# Designing a minibinder against a bacterial helix-turn-helix regulator

Our target was a bacterial helix-turn-helix transcriptional regulator.

Target sequence: MYTPKSNQSKLAQADAPTQLIGVAQTMRIIGGKWKMVILAQLREEPRRFSSLQRAVPGITQRMLTLQLRELEADGLVVRTVYRQVPPRVDYALTPLGQSLLPVLNEMQWWGDAYATRAGRGKRTPQ

Starting binder: GKTKAERYREALAEYRQNLRDISRLILQKIEAGESDEDIKEAAQDDLNSALIVFLTDVEEILQ

Every structure and every effect on binding here came from computation, not experiment.

## 1. Q44S

We began with Q44S, which likely left complex formation unaffected. In the binder's second helix, Q44 had hydrogen-bonded to target Q53, and serine found no lasting partner. That bond seemed dispensable, and the starting design remained our template.

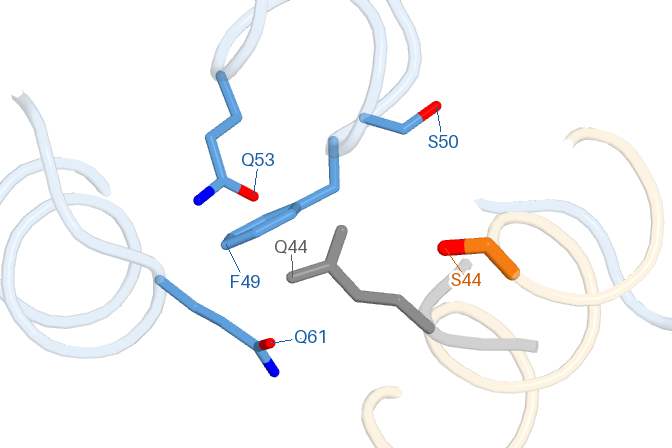
Q44S near target S50 and Q53, with the old side chain gray, the new one orange and target residues blue. The close-ups each come from a single predicted structure, whose polar contacts are dashed; the text counts only contacts that most of the models share.

## 2. N18V and I52A

With N18V and I52A together, predicted affinity fell behind the template's. N18, in the first helix, had rested on target P87, and I52, in the second, on target R79 and V89. The variant could not be placed reliably, so we could blame neither substitution alone.

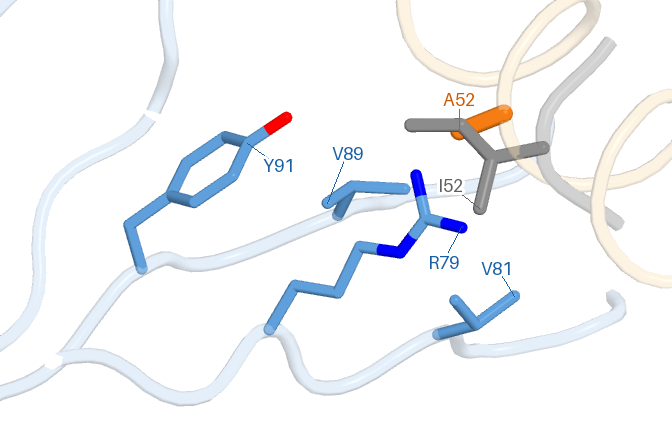
I52A beside target R79, V81, V89 and Y91.

## 3. I52T

I52T made the binder no more or less sticky in the model. Threonine, branched like isoleucine but smaller and polar, still lay against target R79 and V89. This site apparently tolerated some polarity. We kept the template.

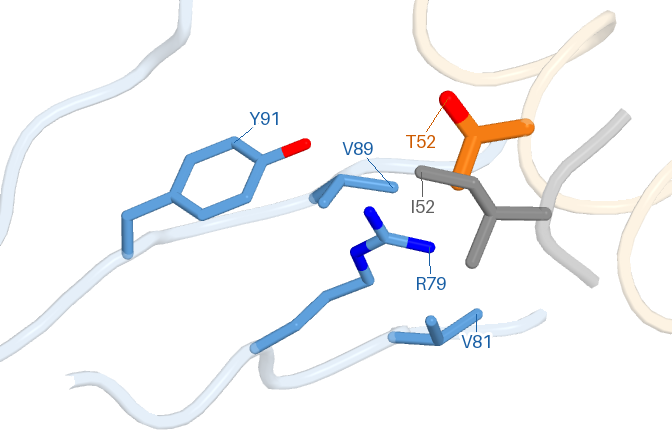
I52T among target R79, V81, V89 and Y91.

## 4. S49P

S49P produced a large predicted loss in binding. Binder S49, midway along the second helix, had nestled against target P87, R88 and V89 and hydrogen-bonded to the V89 backbone. No convincing complex emerged with proline, which lacks the hydroxyl and may also have bent the helix.

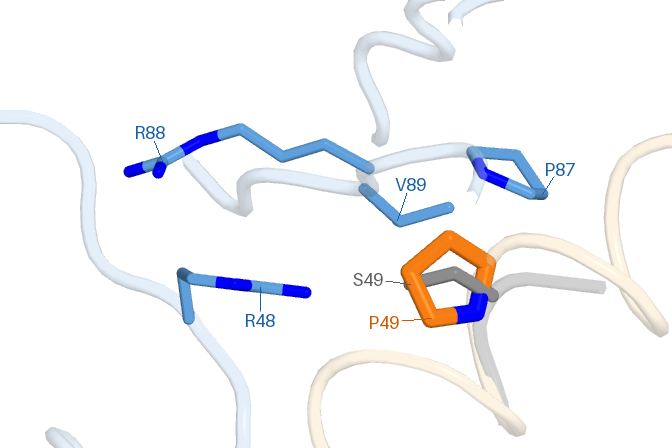
S49P laid onto the earlier design's pose, by target R48, P87, R88 and V89.

## 5. L25Y

With L25Y, the computed strength of binding held steady. Leucine and tyrosine both reached from the first helix to target P86, in a loop. The larger ring offered no evident advantage, so leucine stayed.

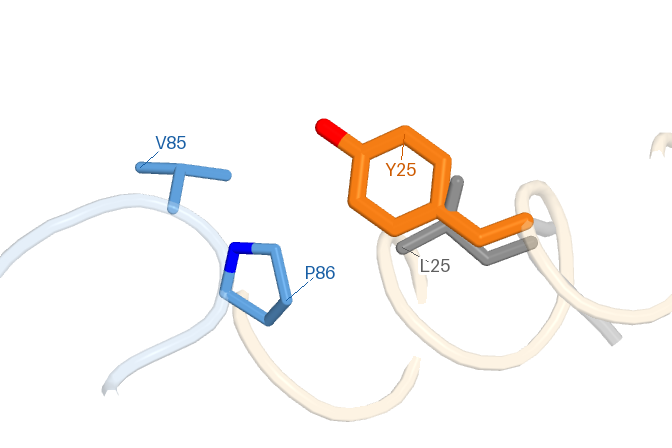
L25Y next to target V85 and P86.

## 6. V53E

V53E likely disfavored complex formation. Binder V53, in the second helix, had leaned on target P87. The variant had no dependable pose, though a charge plausibly suited that nonpolar surface poorly.

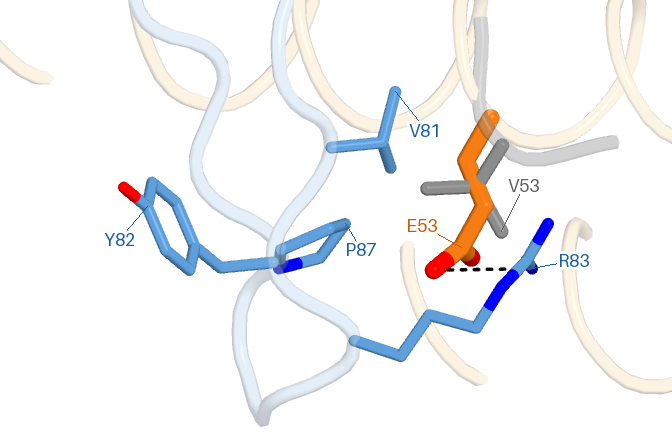
V53E near target V81, Y82, R83 and P87.

## 7. N48S

The predicted affinity of the N48S variant came out far ahead, making it our new template. Binder N48 had only grazed target F49 and Y91, and serine only grazed target F49 and S50.

So where did the gain come from? Elsewhere on the second helix, E41 settled against target R54, D45 formed a salt bridge with that arginine, and I52 met target F49, although hydrogen bonds to target Q53 and the S50 backbone disappeared. Perhaps the smaller side chain let the helix seat better.

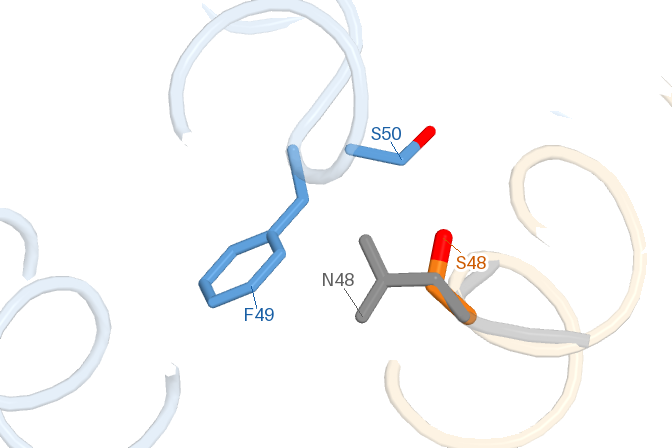
N48S near target F49 and S50, with the old binder laid onto the new pose.

## 8. L25F and S49K

Together, L25F and S49K left the modelled binder far less sticky. L25 had covered target P86, while S49 had hydrogen-bonded to target R48 and the V89 backbone. No trustworthy pose remained. Since position 25 had tolerated tyrosine, the likelier culprit was lysine, long and positive beside target arginines, but we had not tested it alone.

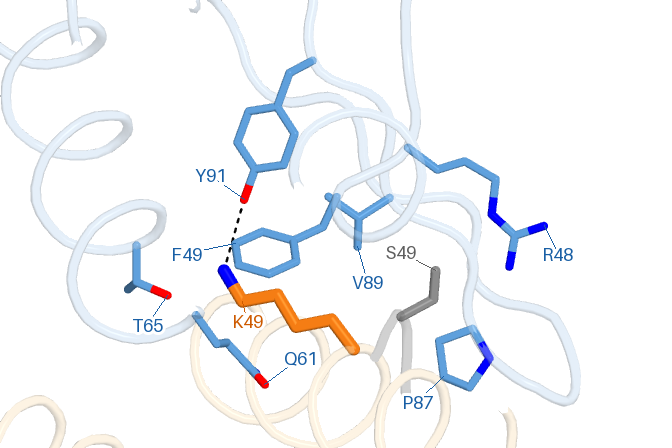
S49K with target residues including R48, F49, P87 and V89.

## 9. S49D

S49D produced a predicted gain in binding and entered the template. Serine's hydrogen bond to target R48 became a salt bridge, while the residue kept its bond to the target V89 backbone and its contact with R88. Aspartate seemed to add a complementary charge while staying short enough to fit.

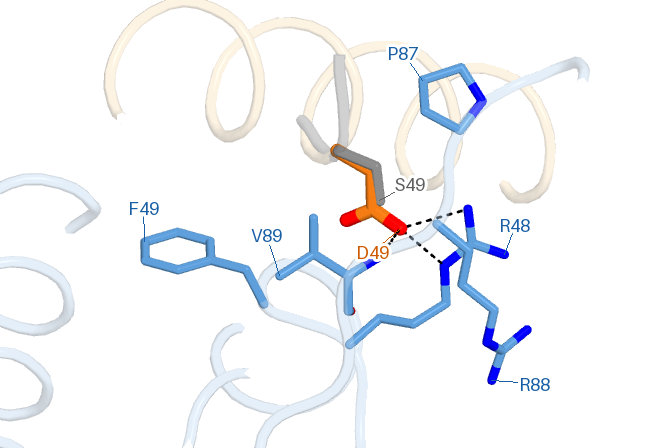
S49D among target R48, P87, R88 and V89.

## 10. D57E

For the D57E variant, predicted binding strength persisted. Near the end of the second helix, D57 had formed a salt bridge with target R83, whereas glutamate made no stable contact. That bridge apparently contributed little, and the template stood.

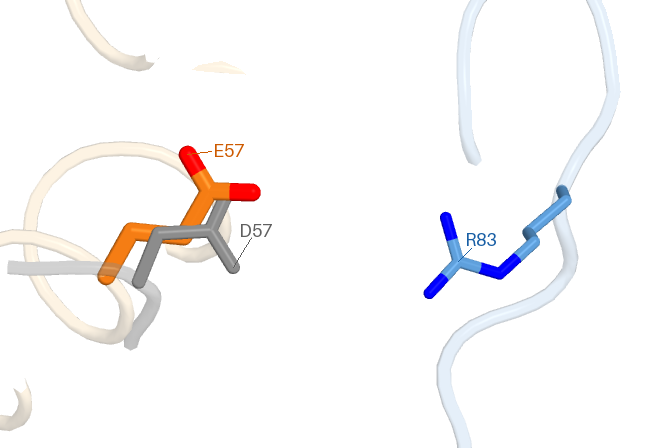
D57E and target R83.

## 11. D49G and T56D

The pair D49G and T56D likely weakened complex formation severely. Glycine lost the links to target R48 and the V89 backbone, merely brushing target P87 and V89. Further along the helix, position 56 traded a hydrogen bond with target R79 for a salt bridge. Losing D49 was the more plausible cause, though the pairing left that unproven.

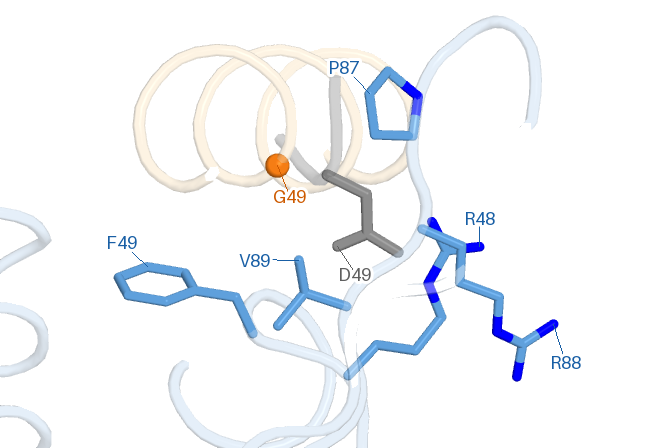
D49G facing target R48, P87, R88 and V89.

## 12. D46W

With D46W, computed affinity moved ahead, and we had a new template. Binder D46 had touched target P86 and formed a salt bridge with target R48. Tryptophan kept only the proline contact, but binder D45 took up a bridge to R48. A broad aromatic ring probably suited the proline, while neighboring acids satisfied the arginine.

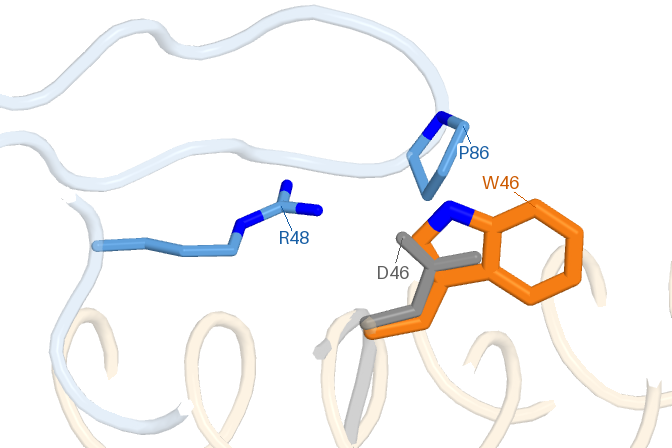
D46W beside target R48 and P86.

## 13. V53K

V53K rendered the binder less sticky, according to the model. Valine had by now been resting on target V81. Lysine touched both V81 and P87, but the bridge between binder D57 and target R83 vanished. With both charges having fared worse, the site appeared to prefer a compact, nonpolar residue.

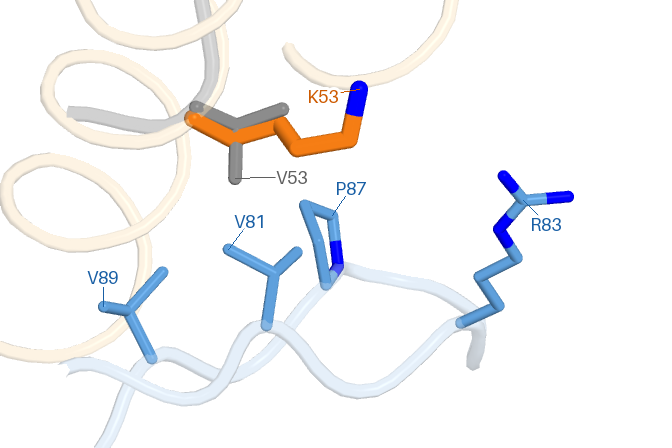
V53K among target V81, R83, P87 and V89.

## 14. D49L and T56Q

Introducing D49L with T56Q caused a steep predicted loss in binding. D49 had engaged target R48 and the V89 backbone, and T56 had hydrogen-bonded to target R79. The variant's placement was uncertain. Leucine's side chain could supply neither charge nor hydrogen bonds, but glutamine may have contributed too.

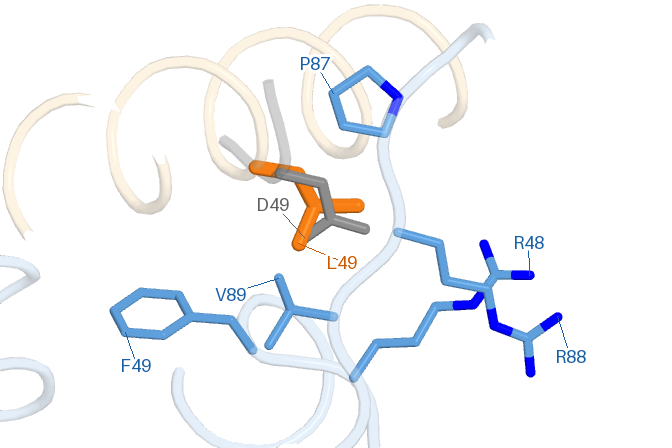
D49L by target R48, P87, R88 and V89.

## 15. D49E

For D49E, modelled binding strength shrank sharply. Glutamate kept aspartate's salt bridge to target R48 and its bond to the V89 backbone, and added hydrogen bonds to target F49 and S50. Meanwhile, binder D45 lost its hold on R48. The contacts did not readily explain so large a drop, but the extra length may have strained a tight site.

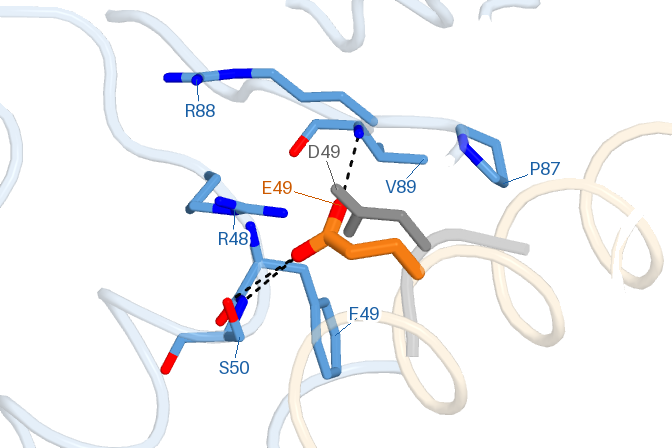
D49E among target R48, F49, S50, R88 and V89.

## 16. E41R

E41R likely made no difference to complex formation. Early in the second helix, E41 had formed a salt bridge with target R54. Arginine still lay against R54, now pairing like charges. That tolerance suggested the bridge mattered little, and glutamate stayed.

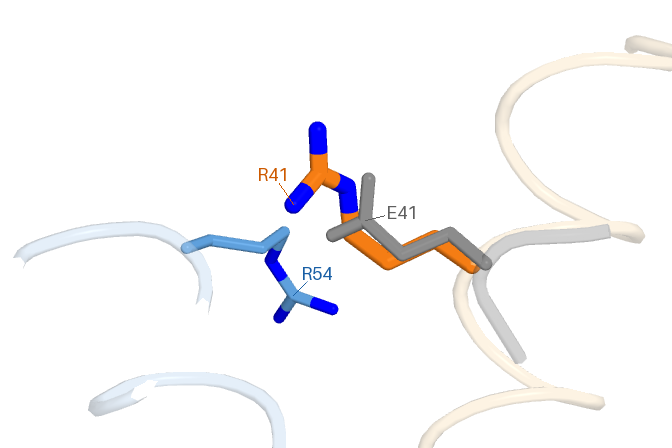
E41R alongside target R54.

## 17. E14P

The E14P variant trailed the template in predicted affinity. Binder E14 had formed a salt bridge with target R83, and proline made no sustained contact. The cost could have come from the missing bridge, a distorted first helix, or both.

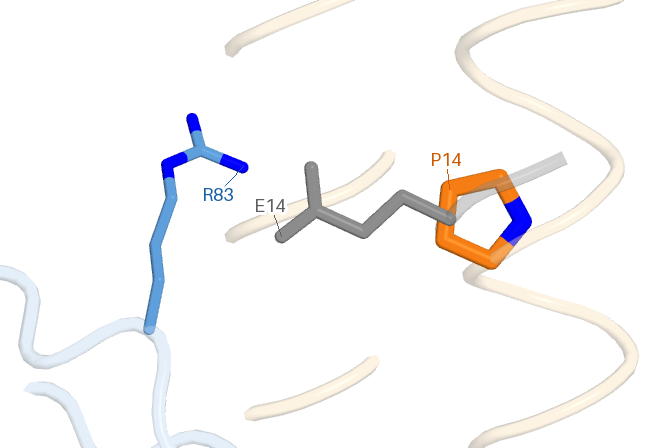
E14P and target R83.

## 18. L51N and I52Q

L51N with I52Q made the binder stickier in the model, and both joined the template. Position 51 had no regular target contact before or after. Glutamine kept isoleucine's contacts with target F49 and V89, let go of target R79, and hydrogen-bonded to target Y91. Binder E59 also gained contact with target R69 and a salt bridge with R79. The bond to Y91 was an appealing explanation, but the substitutions had arrived together.

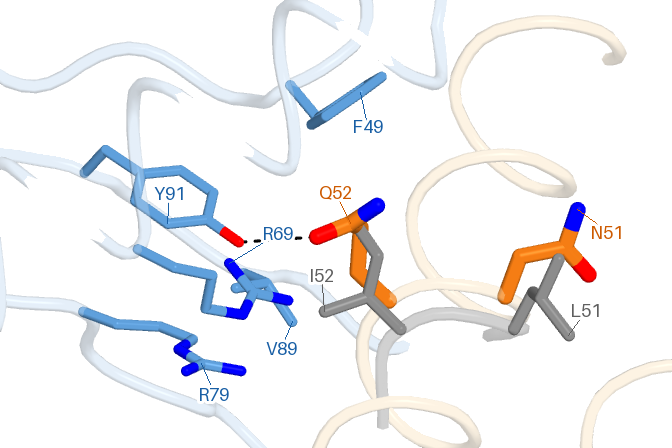
I52Q and L51N with target F49, R69, R79, V89 and Y91.

## 19. Q52L

Q52L produced a predicted loss in binding, so we kept glutamine. Leucine still touched target F49 and V89, but could not hydrogen-bond to Y91, and binder E59 lost its contacts with target R69 and R79. This supported a role for glutamine's amide, while leaving the contribution of N51 unknown.

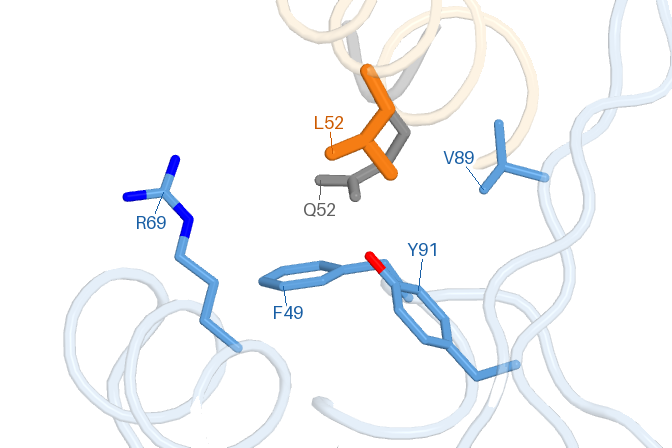
Q52L among target F49, R69, V89 and Y91.

## The resulting design

The best design was variant 18, carrying D46W, N48S, S49D, L51N and I52Q. It was predicted to bind far better than the starting design, with a confidently modelled interface.

Final binder: GKTKAERYREALAEYRQNLRDISRLILQKIEAGESDEDIKEAAQDWLSDANQVFLTDVEEILQ

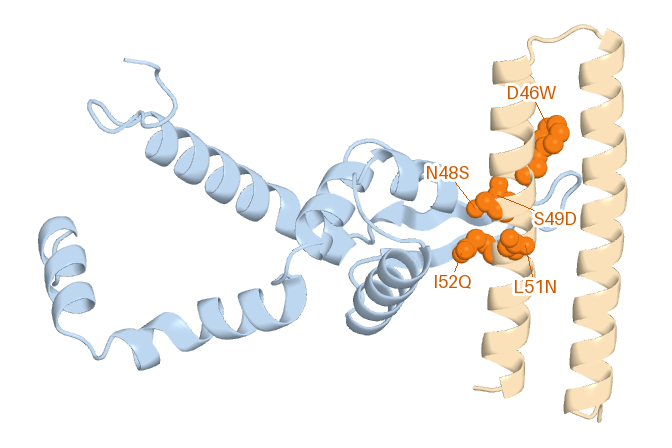
The whole final complex, with the target pale blue, the binder pale orange and side chains differing from the start as orange spheres.

So what did this target want? The predictions favored an interface carried mainly by the binder's second helix. Position 49 was especially demanding, and did best with a short acid reaching target R48 and the V89 backbone. Around it, the models preferred a small serine at 48, tryptophan at 46 against target P86, compact valine at 53 against target V81, and glutamine at 52, touching target F49 and V89 while bonding to Y91.

Acids complemented the target's arginines, but unequally. Binder E14 appeared worth keeping opposite target R83, whereas the salt bridges from E41 and D57 seemed expendable.

The predictions argued against proline at 14 or 49, either charge at 53, and leucine in place of glutamine at 52. At 49, even glutamate fared badly, as did paired substitutions involving glycine, leucine or lysine. There, the models seemed to favor the right length as much as the right charge.